The target is ATP synthase F1 subunit epsilon from unclassified Candidatus Pelagibacterales.

Target sequence: MSDLFNFSVVTPEQTYLDGEASMVVVPGIEGDIGFLANHANIITSLRPGTIVVTSDKDTNSFNVEKGFVKFSENKLLVVAEGIVSE

Starting binder: MSMREYEKKLFKLLNKIEKEKKVTREEFEEIRYLMIKVVDEAIKEGIPGAKAEYLPNGIGKVTFESPEGILTIIVPVEPPQ

Every structure and outcome here comes from a computer model's assessment of the interface, with nothing measured in a lab.

## Variant 1

What happens with I to R at position 59 and E to I at position 68 of the binder? Predicted binding is weaker, so the starting binder remains the parent sequence. R59 adds a hydrogen bond to target I29's backbone, but binder K61 loses its salt bridge to target E30. Binder I68 trades a hydrogen bond with target S72 for packing against target N41.

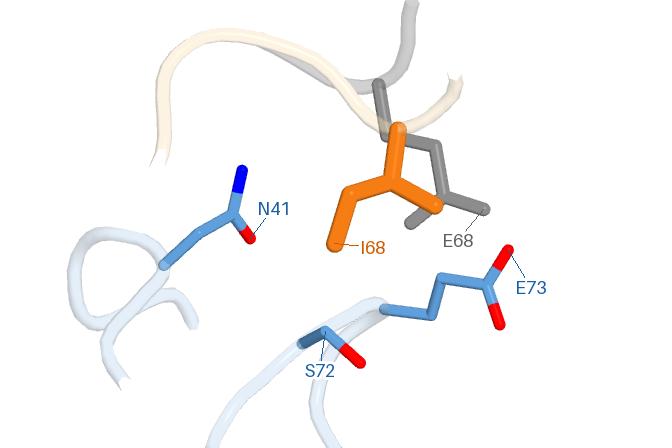
E to I at position 68 (old side chain gray, new orange), with target N41, S72 and E73 (blue). Throughout, dashed lines are the polar contacts of just the one model drawn; some don't hold up in repeat predictions, and the text doesn't count them.

## Variant 2

What about L to W at position 14, R to S at position 32 and I to M at position 74? Predicted binding is essentially unchanged, and the parent sequence stays. W14 reaches target F68 and V79, S32 still touches F68, and M74 adds target I42. Lost contacts from binder L10, F11 and I17 may offset the gains.

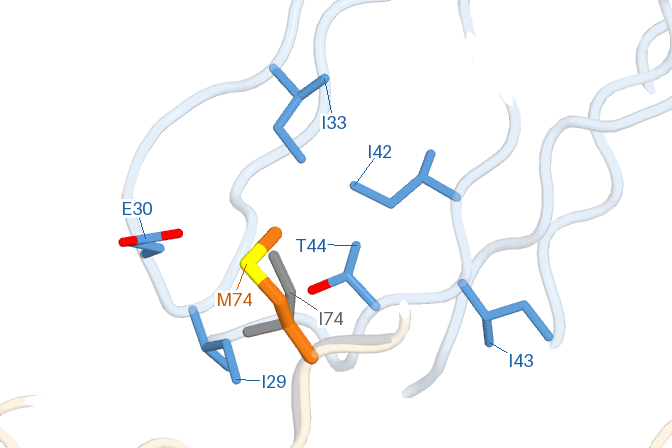
I to M at position 74, with target I29, E30, I42 and T44.

## Variant 3

How do L to R at position 14 and E to Q at position 18 fare? They weaken predicted binding and are dropped. R14 gives up hydrophobic packing against target I43 and L77 and brings positive charge beside target K70. Neutral Q18 loses the salt bridge to target K75. Either could contribute.

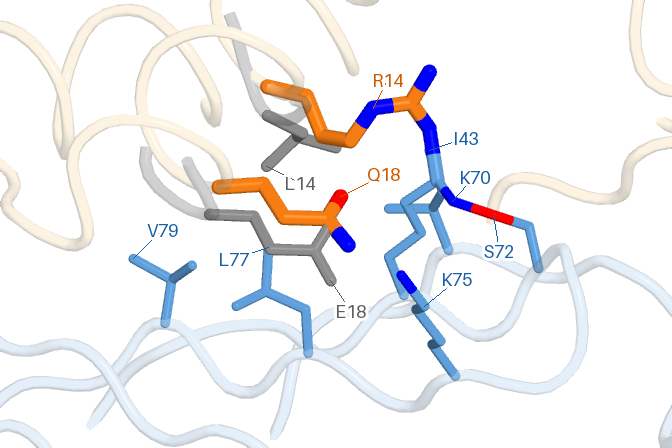
L to R at position 14 and E to Q at position 18, with target K70, K75 and L77.

## Variant 4

What follows from V to L at position 23, I to F at position 31 and I to A at position 74? Predicted binding is weaker, and none is kept. L23 and F31 retain their partners. A74 preserves the backbone pairing but no longer packs against target I29, E30 and T44, plausibly because alanine is too short.

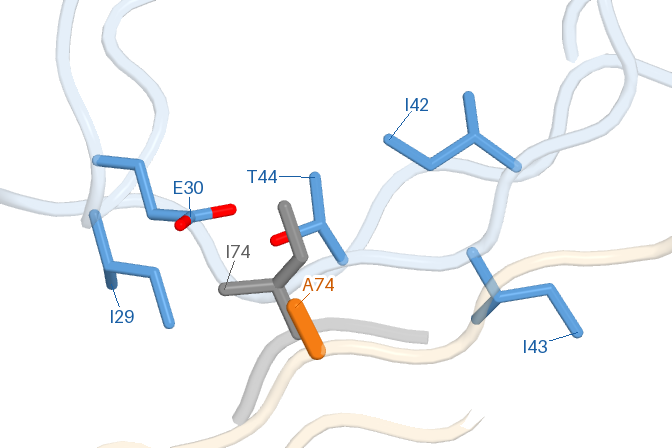
I to A at position 74, with target I29, E30 and T44.

## Variant 5

What do F to N at position 11, L to V at position 14 and V to Y at position 23 do? Predicted binding holds level, leaving the parent sequence in place. N11 hydrogen-bonds to target K70, and binder Y23 to target A80's backbone, while binder V14 touches target F68 and K70. Losses elsewhere, including binder R25's salt bridge to target E81, may cancel any benefit.

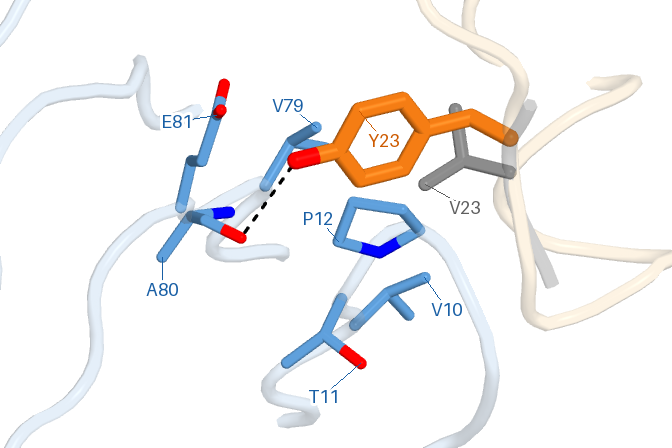
V to Y at position 23, with target V10, P12, V79 and A80.

## Variant 6

What comes of E to K at position 68 and I to N at position 74? The pair gives weaker predicted binding and is discarded. K68 forms a salt bridge with target E73, and binder N74 hydrogen-bonds to target E30. These may not repay the cost of placing a polar amide against hydrophobic target I29.

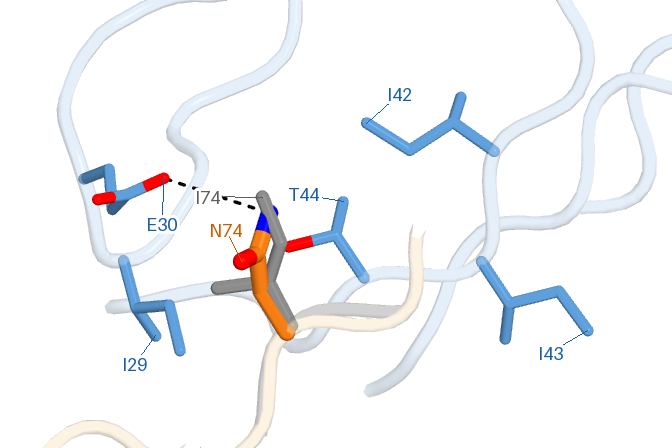
I to N at position 74, with target I29, E30 and T44.

## Variant 7

How does E to I at position 68 fare with V to M at position 77? Predicted binding is stronger, and this becomes the parent sequence. I68 packs against target N41 and removes a negative charge near target E73, possibly easing repulsion. Binder M77 makes no lasting contact. Neither substitution is isolated, and I68 also appears in weaker variant 1.

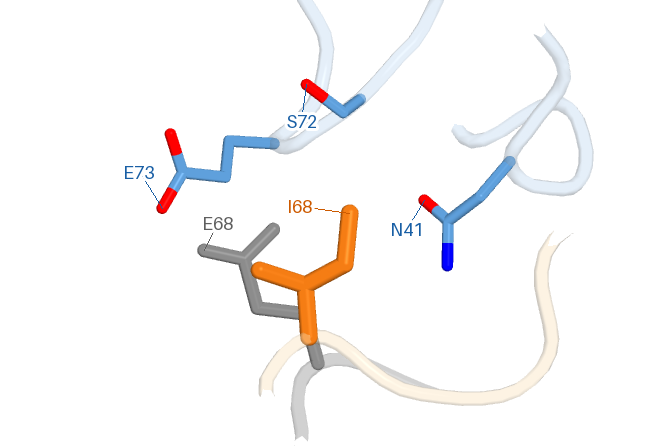
E to I at position 68, with target N41, S72 and E73.

## Variant 8

What about V to F at position 23 and I to S at position 73? Predicted binding is much weaker, so both are dropped. F23 keeps its partners, but small, polar S73 hardly reaches target I43, and binder R25 and F28 lose target P12. Since position 23 tolerates tyrosine in variant 5, serine is the likelier cause.

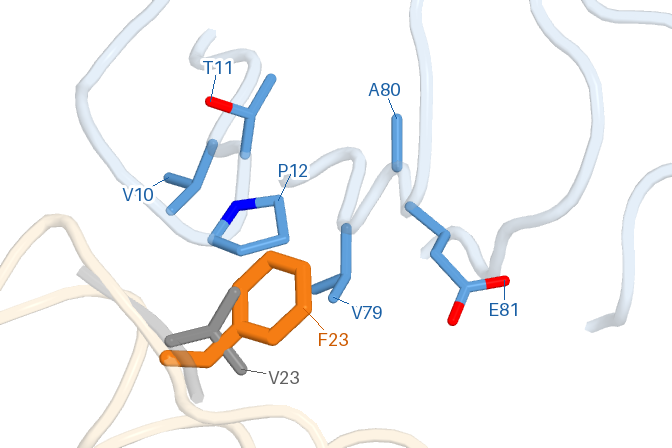
V to F at position 23, with target V10, P12 and V79.

## Variant 9

What happens with K to G at position 21, K to M at position 22 and I to P at position 70? They weaken predicted binding and are set aside. G21 exchanges packing against target Y16 for a backbone hydrogen bond to target T15. Binder positions 22 and 70 keep their contacts, though glycine and proline could alter backbone shape.

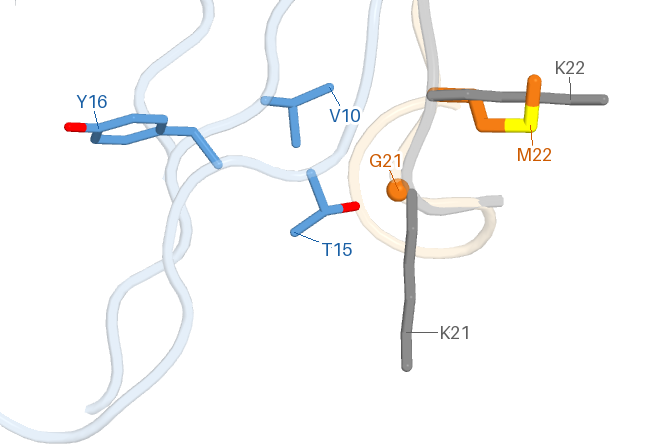
K to G at position 21 and K to M at position 22, with target V10, T15 and Y16.

## Variant 10

How do I to E at position 70 and P to D at position 76 fare? Predicted binding is similar, so neither carries forward. E70 keeps the backbone hydrogen bond to target N41. Binder D76 replaces packing against target I29 and S45 with a hydrogen bond to S45, apparently an even trade.

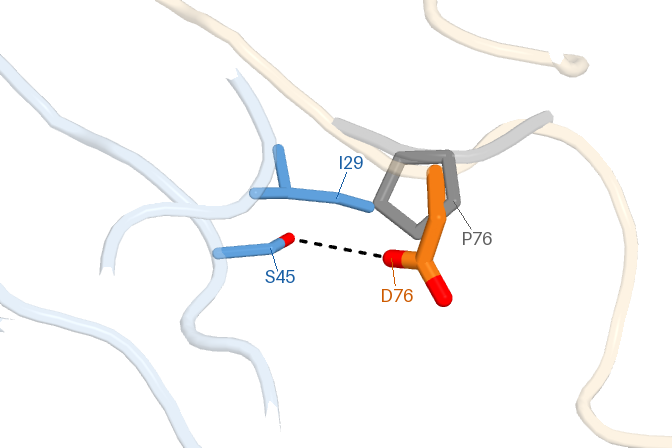
P to D at position 76, with target I29 and S45.

## Variant 11

What follows from F to L at position 11, A to V at position 50 and P to D at position 76? Together they strengthen predicted binding, giving a new parent sequence. L11 only grazes target I43 and K70, binder V50 has no steady partner, and binder D76 again hydrogen-bonds to target S45. That bond also appears in variant 10, so the contacts leave the gain unexplained.

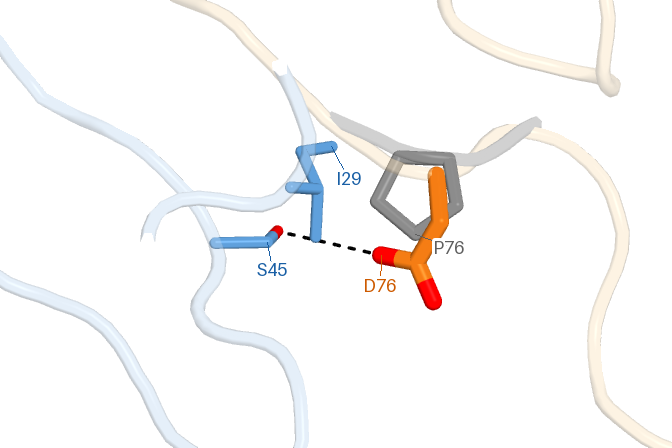
P to D at position 76, with target I29 and S45.

## Variant 12

What do S to N at position 2, R to H at position 32 and I to E at position 70 do? Predicted binding stays about level, and the parent sequence stands. N2 makes no consistent contact, H32 still packs against target F68, and binder E70 retains the backbone bond to target N41.

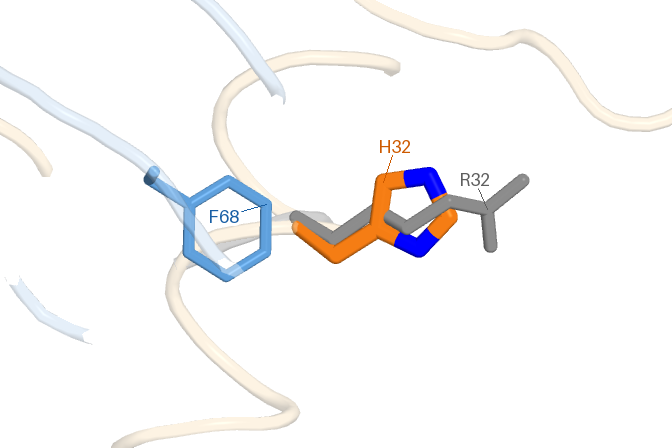
R to H at position 32, with target F68.

## Variant 13

What comes of L to M at position 11 and V to H at position 75? Predicted binding is weaker, and neither is kept. M11 packs against target K70, while binder H75, like valine, only brushes target I29 and S45. The contacts offer no clear reason for the decline.

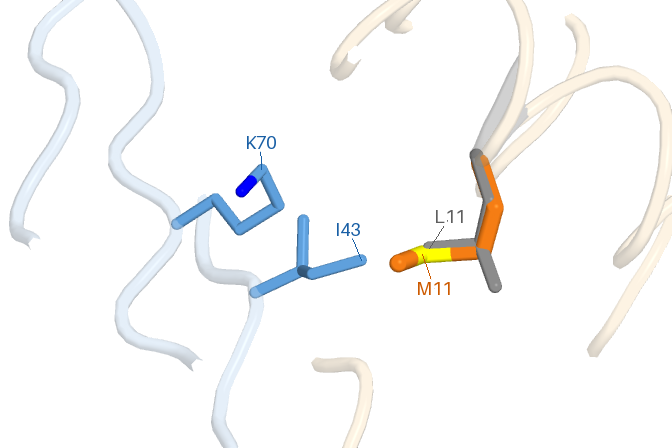
L to M at position 11, with target I43 and K70.

## Variant 14

How about R to H at position 32 with E to T at position 78? Predicted binding is comparable, so the parent sequence remains. H32 preserves packing against target F68, and binder position 78 still lacks a steady partner. Binder D76 now bonds to target S45 through the backbone.

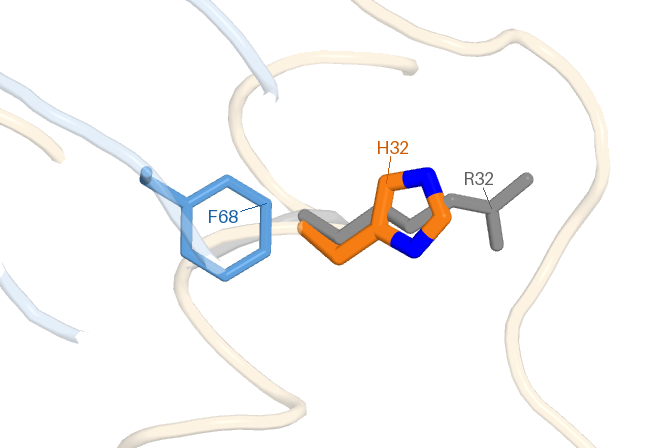
R to H at position 32, beside target F68.

## Variant 15

What if R to H at position 32 accompanies I to E at position 70? Predicted binding is again essentially unchanged, and neither is adopted. Contacts with target F68 and N41 persist, suggesting that neither needs the original side chain.

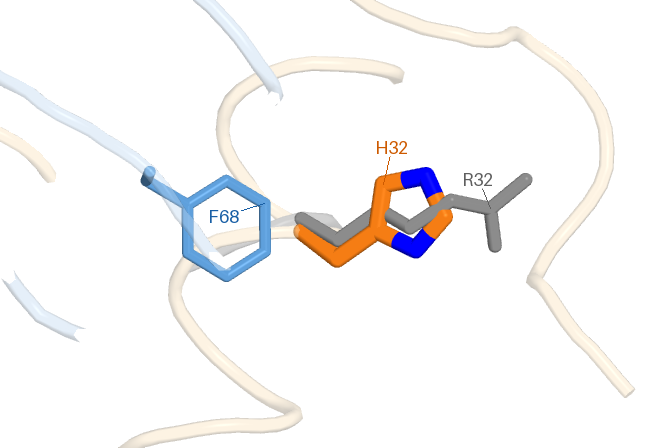
R to H at position 32, with target F68.

## Variant 16

What happens with I to Y at position 17, K to N at position 61 and D to Y at position 76? Predicted binding is far weaker, and all are dropped. Position 17 shifts from target V10 to V79, binder N61 loses the salt bridge to target E30, and binder Y76 swaps the hydrogen bond with target S45 for packing against target I29. Lost polar bonds and added bulk may both matter.

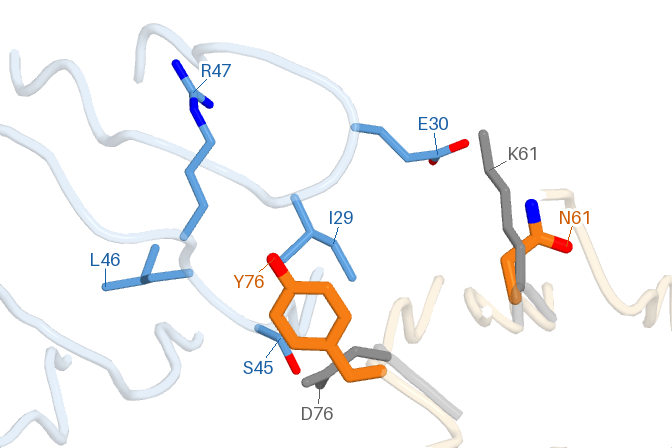
D to Y at position 76 and K to N at position 61, with target I29, E30 and S45.

## Variant 17

How do E to K at position 18, I to V at position 68 and I to L at position 70 fare? Predicted binding holds steady, and the parent sequence is retained. K18 loses the salt bridge to target K75 but still packs against target L77, suggesting that this bridge is dispensable. Binder V68 and L70 keep their backbone bonds to target N41.

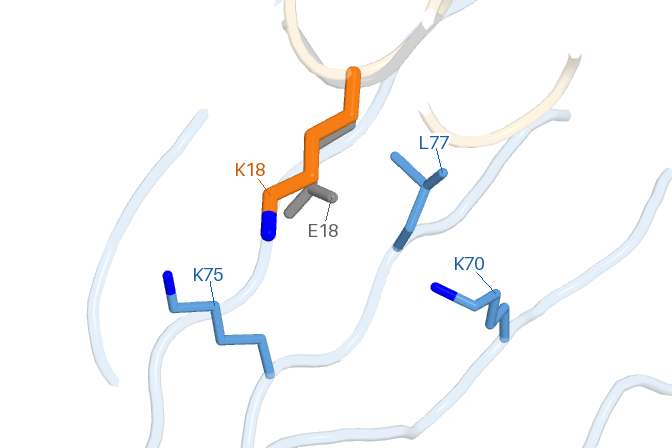
E to K at position 18, with target K70, K75 and L77.

## What the predictions favor

Variant 11 is the best design, with stronger predicted binding than the start. It carries L11, V50, I68, D76 and M77.

Final binder: MSMREYEKKLLKLLNKIEKEKKVTREEFEEIRYLMIKVVDEAIKEGIPGVKAEYLPNGIGKVTFESPIGILTIIVDMEPPQ

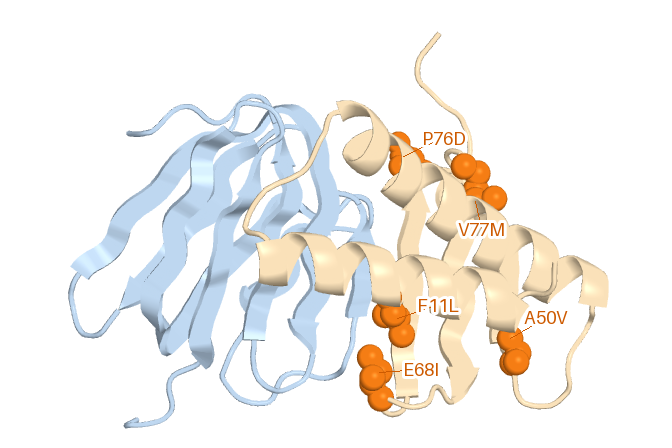
The final complex, with the target pale blue, the binder pale orange and side chains that differ from the start as orange spheres.

The predictions favor a binder strand whose T72 and I74 pair with the backbone of target N41, I43 and S45, with sizeable hydrophobic side chains at binder positions 71, 73 and 74. Alongside it, hydrophobic binder L14, V23, F28, I31 and M35 cover target V10, P12, I43, F68, L77 and V79. The roles of binder positions 28, 35, 71 and 72 rest on modelled contacts alone.

Around this core, the favored binder has lysine at 61 facing target E30, a nonpolar residue at 68 and aspartate at 76 near target S45. Binder positions 18, 32 and 70 tolerate some variety.

Although the evidence comes from combined substitutions, the predictions discourage small or polar residues at binder positions 73 and 74, positive charge at 14, glycine at 21 together with proline at 70, and loss of the salt bridge to target E30.